Biochemist: What are we starting from?

Structural biologist: A minibinder of 84 residues against a bacterial tRNA-specific adenosine deaminase. Every structure and outcome here is computed, with nothing measured.

Biochemist: The target sequence is MDPSDYPHFMELALREAQLAFEENEVPVGAVVVFENKVIGRGHNRTIALADATAHAEIIALSAAYGHFSDWRLEDCYLFSTLEPCVMCSGAAVLSRIRTIVYGASDPKFGGCGSIFTIPSETKLNHRCEIVRGVCEEEVAALMKLFFQQVRQNKSKVN

The starting binder is QAASRRALIALLFAFVRLVRAKRESGGEGLEEEIDRLMAQFLAQTEDDNPSRAERYRAFFERIRENGGDPYDPDDPDYDDYPDF

Predicted starting complex, target first:
């Protein structure tokens, strides 16, 4: 994939993040891309599904497995608005994702450079390329707006 | 509600992109449009509480001052990121 196409696919992940925002979920979105086509998409649904693992990346990867009828997503790109956590970084490695592209870093749970760099670990049997900072400012602004509104709704009672 | 939140996000993205464009070009003519987008956002929140309106203004001013940097460890909102 040409890196000049990364903003286009991150915009599609941002549309998923907007759906999470509208559902009062932490606004993280993801898409899986093969040969310049989206083959899986998802957004955060941990509250809606009562499932701590219902992250955007996991949902997008799961949808992509159905496209190939296989767990191996070779030559696929994972776009995630927020840096994938430890769990999702490991899922990308298990899925044989070629490249992980993300917008904003996650200093609390980030598995792609902030806390750990799981996709670069040479002792694992697969490594993903990591590209960071694509649409970073839009991603972080959306995250900050979400938490600003959560705080304002809590103070509304007073 | 969903339509109202969608409109707010669109204004937020337009604001962020314009602040970035001003930073990269040094453009003097962008300040009026940036101010207009912030005013439109505040009007669409329909929040009459002066304290909440001031927090939204502070939020936008932080974005403007940081050059649209979405991530700053010194930001008072830094610790509000979710515990997944």
């Amino acid at each position: 994939m040409d890196p000049s196409d990364y903003p286009h696919f991150m915009e599609l992940a941002l549309r998923e993040a907007q759906l999470a925002f509208e559902e009062n979920e932490v606004p993280v979105g993801a898409v899986v891309v093969f040969e310049n086509k989206v083959i899986g998409r998802g957004h955060n649904r941990t509250i809606a599904l009562a499932d701590a693992t219902a992250h955007a990346e996991i949902i997008a990867l799961s949808a992509a497995y159905g496209h190939f009828s296989d767990w191996r997503l070779e030559d696929c790109y994972l776009f995630s608005t927020l840096e994938p956590c430890v769990m999702c970084s490991g899922a990308a490695v298990l899925s044989r994702i070629r490249t992980i592209v993300y917008g904003a870093s996650d200093p609390k749970f980030g598995g792609c450079g902030s806390i750990f760099t799981i996709p670069s670990e040479t002792k694992l049997n697969h490594r993903c390329e990591i590209v960071r900072g694509v649409c970073e400012e839009e991603v972080a602004a959306l995250m900050k707006l979400f938490f600003q509104q959560v705080r304002q709704n809590k103070s509304k009672v007073n | 509600q969903a339509a109202s939140r969608r409109a707010l996000i669109a204004l937020l993205f337009a604001f962020v992109r314009l602040v970035r464009a001003k930073r990269e070009s040094g453009g003097e003519g962008l300040e009026e449009e940036i101010d207009r987008l912030m005013a439109q956002f505040l009007a669409q929140t329909e929040d009459d509480n002066p304290s909440r309106a001031e927090r939204y203004r502070a939020f936008f001013e932080r974005i403007r001052e940081n050059g649209g940097d979405p991530y700053d460890p010194d930001d008072p909102d830094y610790d509000d990121y979710p515990d997944f």

How does it sit?

Structural biologist: Binder helix 1 runs from the target's F21 and E22 across L142 and L145 to the acidic E137 and E138. Helix 3 lies against target K144 through Q152, and an aspartate-rich tail reaches target K108, F147 and R151.

Biochemist: Binder F13, in helix 1, rests on target E138 and L142. Would F13V hurt binding?

Structural biologist: Yes, it's predicted to hurt. The variant has no reliable pose, so I can't describe its contacts. Valine may be too short to replace the ring, and it suits helices less well.

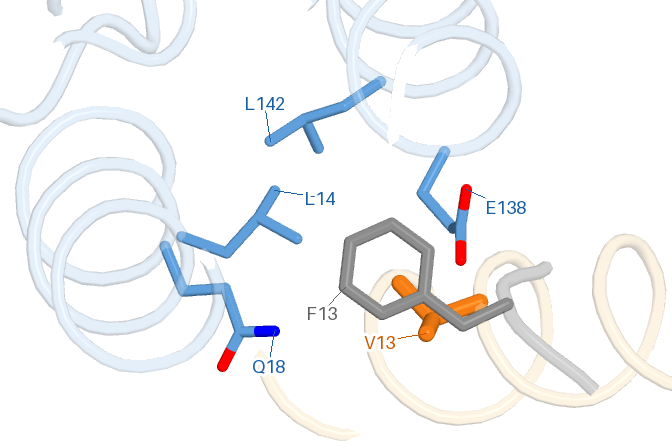
F13V beside target L14, Q18, E138 and L142, with the old side chain gray, the new one orange and target residues blue. Only one of the repeated predictions is pictured each time, with dashes for its possible hydrogen bonds; the text goes by what most predictions agree on, which may be fewer bonds.

Biochemist: Loop residue P70 touches target E136 and A140. What is the expected effect of P70R?

Structural biologist: Essentially none. The arginine finds no lasting partner, while the tail trades a contact with target M143 for one with V28. Proline seems dispensable here.

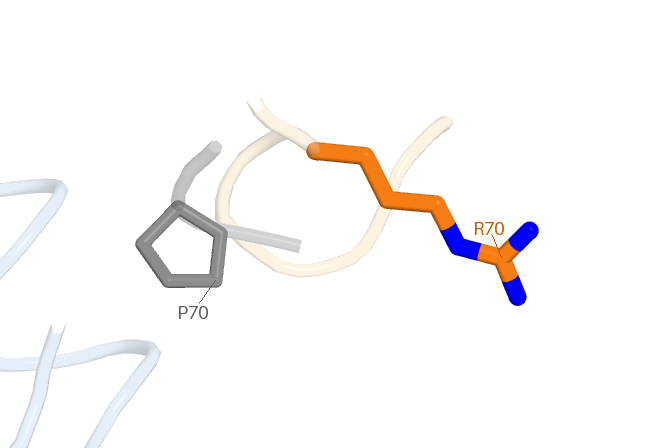
P70R, with the old binder overlaid on the new pose and no target residue near enough to show.

Biochemist: I9, in helix 1, lies against target Q18, F21 and L142. Where does I9S land relative to the starting design?

Structural biologist: Above it in the predictions, so it becomes the current lead. Serine hydrogen-bonds to Q18 and still touches F21, while binder R5, L12 and F13 pick up target N24, L142 and L14, respectively. A small polar side chain may satisfy the glutamine and let the helix settle.

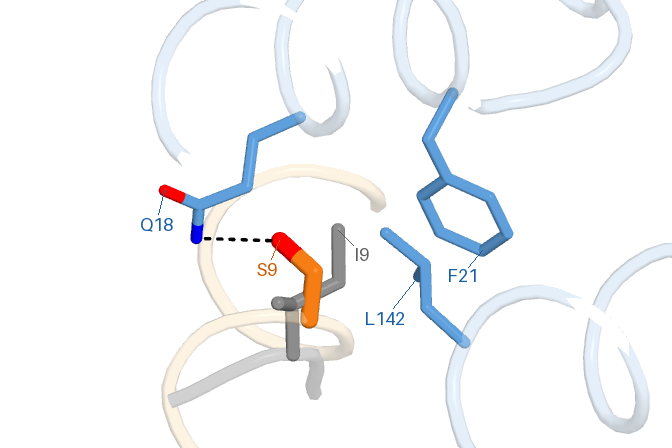
I9S with target Q18, F21 and L142.

Biochemist: Loop residue D74 has no consistent target contact. Would D74T weaken binding?

Structural biologist: No, likely no real effect in the model, so the current lead stays. Threonine finds no steady partner either, and the nearby gains and losses apparently cancel.

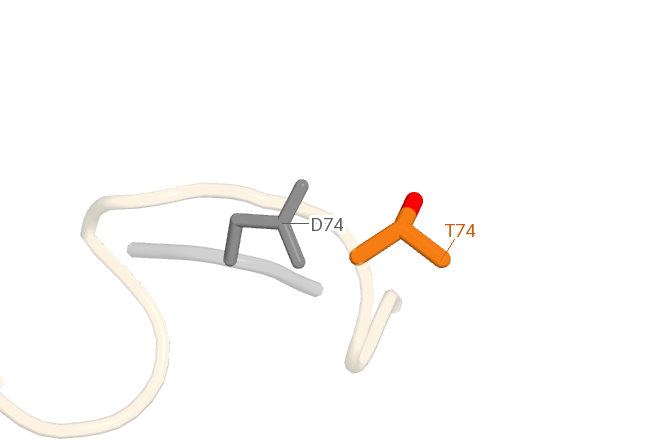
D74T, with no target residue near enough to show.

Biochemist: In helix 3, R52 touches target Q152 and K156, and R55 makes a backbone hydrogen bond with target Q148. What should R52I/R55D do?

Structural biologist: It's expected to enhance binding, and becomes the current lead. I52 keeps the Q152 contact, D55 only grazes Q148 and Q152, and binder D47 gains a salt bridge to K156. Removing positive charge near that lysine plausibly relieves repulsion, but neither substitution can be credited alone.

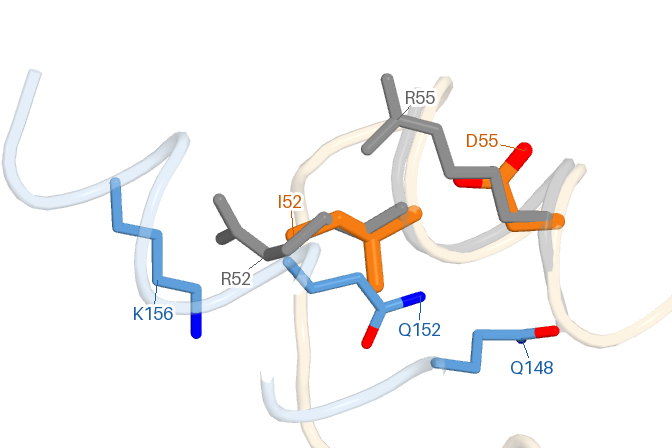
R52I/R55D with target Q148, Q152 and K156.

Biochemist: F41, in helix 2, leans on target L145. Where does F41I land against the current lead?

Structural biologist: Below it, as computed. Isoleucine loses steady contact with the target. Binder L8 picks up L145 and D55 gains hydrogen bonds, but the D47 salt bridge and Y56's hydrogen bond to target Q152 disappear. Phenylalanine's longer reach probably matters.

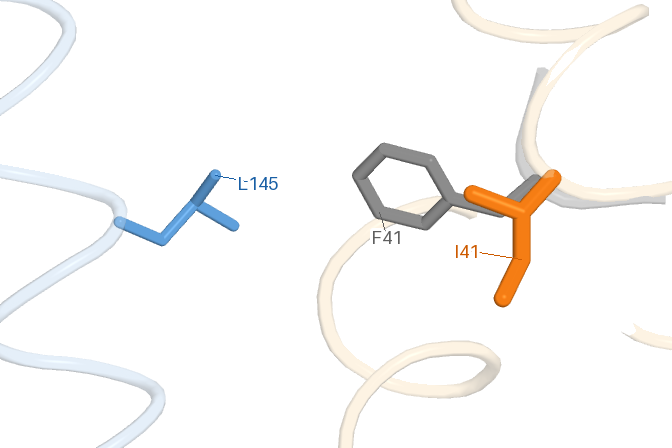
F41I with target L145.

Biochemist: The binder's terminal F84 sits on target V26. Would F84Y hurt?

Structural biologist: No, the prediction is about level, so we keep phenylalanine. Tyrosine retains V26, adds target H55 and L82, and hydrogen-bonds to H55 and target D106. Those extra contacts don't explain the flat result.

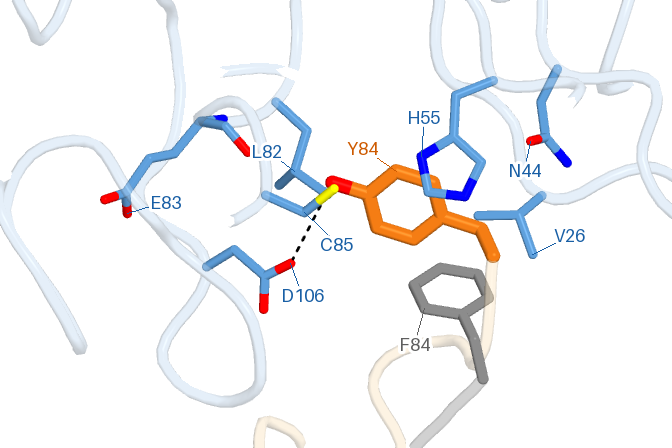
F84Y, with the old binder overlaid on the new pose, among target residues including V26, H55, L82 and D106.

Biochemist: P82, in the tail, touches target F147. What do you expect from P82D?

Structural biologist: Stronger predicted binding, and it becomes the current lead. The aspartate has no steady contact itself, but binder D75 and D77 gain backbone hydrogen bonds with target K144, and D77 reaches target K108. Losing the rigid proline may let the tail rearrange, and added negative charge may suit this basic region.

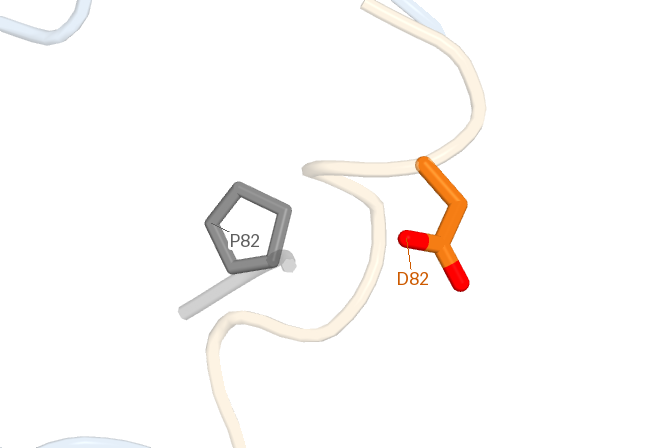
P82D, with the old binder overlaid on the new pose and no target residue near enough to show.

Biochemist: F84 now nestles among target V26, I47, F146 and V150. Where does F84Y land on this background?

Structural biologist: On par with the current lead in the predictions, so it isn't adopted. Tyrosine keeps all four, adds target F147 and hydrogen-bonds to the backbone of target N24. Either ring seems to serve.

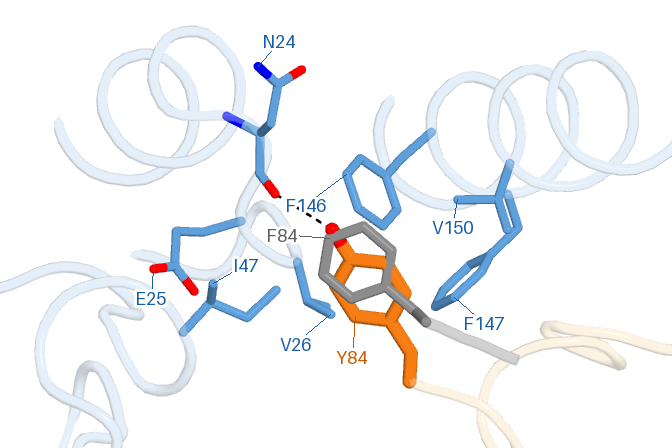
F84Y among target residues including N24, V26, I47, F146, F147 and V150.

Biochemist: A2, at the start of helix 1, just brushes target E22. Would A2R cost any binding?

Structural biologist: No, likely no real change in the model, and the current lead stands. Arginine lies against E22 and forms a salt bridge with target E23. An ion pair at the rim may gain little over contact with water.

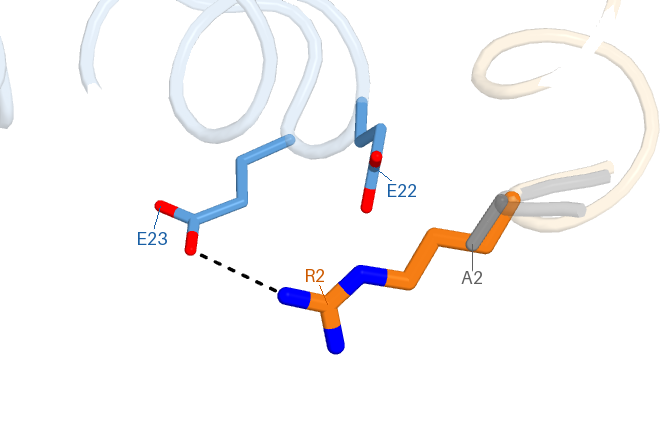
A2R with target E22 and E23.

Biochemist: R20, in helix 1, forms salt bridges with target E137 and E138. F59, in helix 3, covers target A141, K144 and L145. What is the expected effect of R20E/F59R?

Structural biologist: It's expected to diminish binding greatly. The pose shifts, E20 faces two like charges, and R59 retains only K144, itself positive. Repulsion and lost hydrophobic packing could both contribute, but this variant can't separate them.

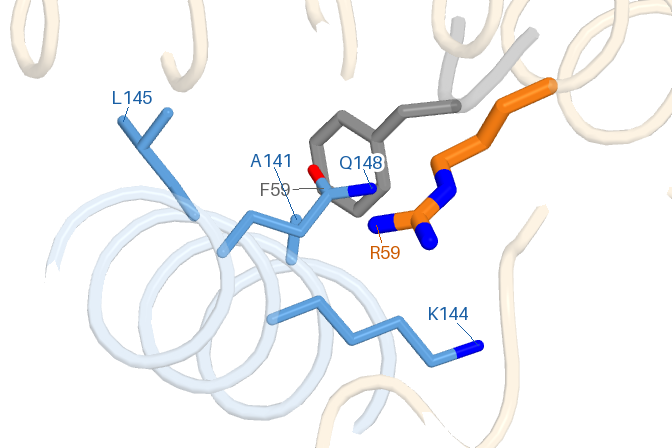
F59R, from R20E/F59R, with target A141, K144, L145 and Q148.

Biochemist: Where does R20F land, changing only the arginine that pairs with those glutamates?

Structural biologist: Below the current lead, by prediction. The ring touches E137 but can't form salt bridges. Binder R23 also loses its bridge to E137, and some tail contacts go. This acidic patch apparently wants a positive partner.

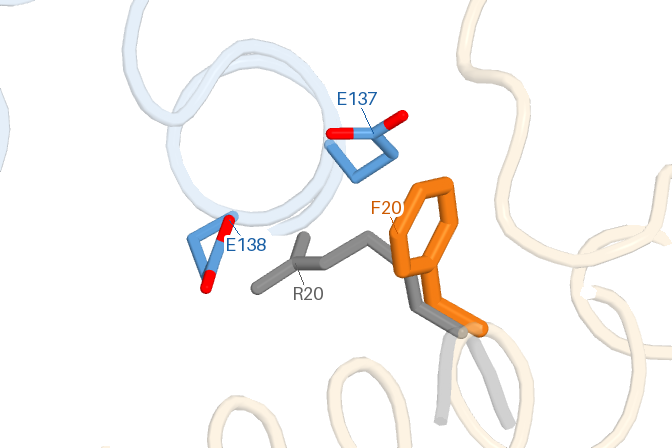
R20F with target E137 and E138.

Biochemist: Would R20K, at that same pair of salt bridges, hurt?

Structural biologist: No, predicted binding holds about steady, and we keep arginine. Lysine preserves both bridges. Taken together, the variants here suggest that positive charge matters more than which side chain supplies it.

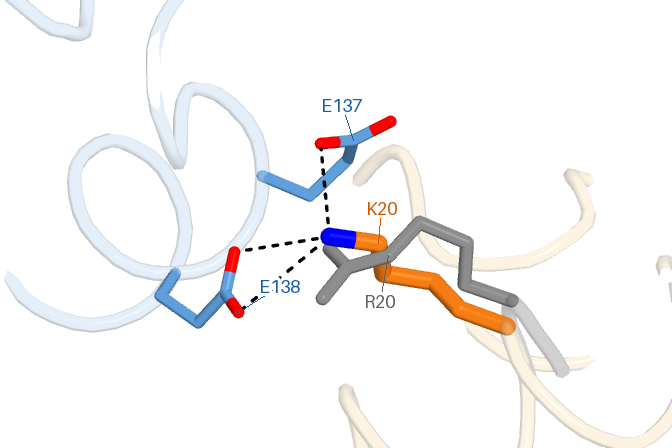
R20K with target E137 and E138.

Biochemist: Loop residue P73 has no lasting target contact. What should P73L do?

Structural biologist: It's expected to diminish binding. Leucine only skims target P107, while binder D75 loses its hydrogen bond with target K144 and D77 leaves target K108. This proline may shape the loop so that its neighbors can reach their partners.

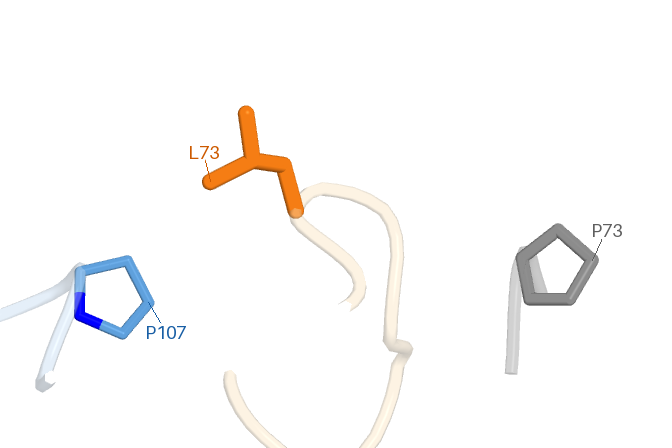
P73L, with the old binder overlaid on the new pose, near target P107.

Biochemist: R5, in helix 1, lies along target F21, E22 and N24, hydrogen-bonding to the F21 backbone, N24 and Q149. Where does R5L land?

Structural biologist: The prediction puts it below the current lead. Leucine still touches F21 and E22, but its side chain can't make those hydrogen bonds. The site seems to need arginine's polar tip as well as its nonpolar stem.

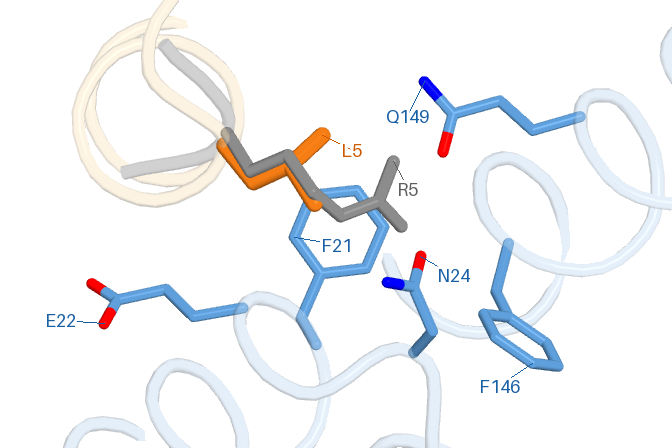
R5L with target F21, E22, N24, F146 and Q149.

Biochemist: D83, in the tail, forms a salt bridge with target K154. Would D83L hurt?

Structural biologist: No, little change is predicted, so it isn't carried forward. Leucine settles on target F146, F147 and V150, while binder F84 leaves I47, F146 and V150 and gains F109. One hydrophobic side chain seems simply to displace another.

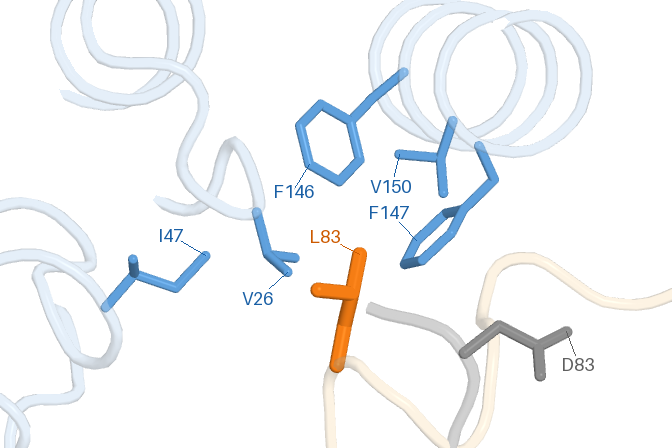
D83L, with the old binder overlaid on the new pose, near target V26, I47, F146, F147 and V150.

Biochemist: Which design is best overall?

Structural biologist: The one carrying I9S/R52I/R55D/P82D. It is predicted to bind far better than the start, with a confidently modelled interface.

Its sequence is QAASRRALSALLFAFVRLVRAKRESGGEGLEEEIDRLMAQFLAQTEDDNPSIAEDYRAFFERIRENGGDPYDPDDPDYDDYDDF

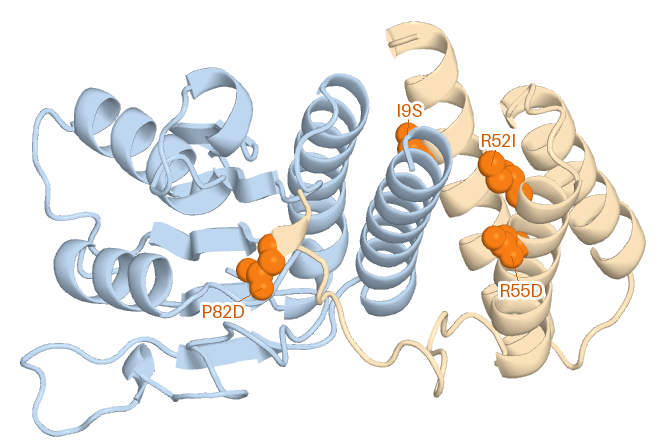
The final complex, with the target pale blue, the binder pale orange and side chains that differ from the start as orange spheres.

Biochemist: So what does this target want from a binder?

Structural biologist: The predictions favor aromatic rings at binder positions 13 and 41, against target L142 and L145. F59 covers the same hydrophobic strip, though it never changes alone. They favor arginine's hydrogen bonds at 5, a small polar residue at 9 beside target Q18, and arginine or lysine at 20 facing target E137 and E138.

Toward target K156, they prefer the I52/D55 pair to two arginines. In the tail, they favor proline at 73 and aspartate over proline at 82, and accept either phenylalanine or tyrosine at 84. They argue against shrinking the rings at 13 and 41, placing like charges together, or counting on extra contacts at the rim or tail tip to improve binding.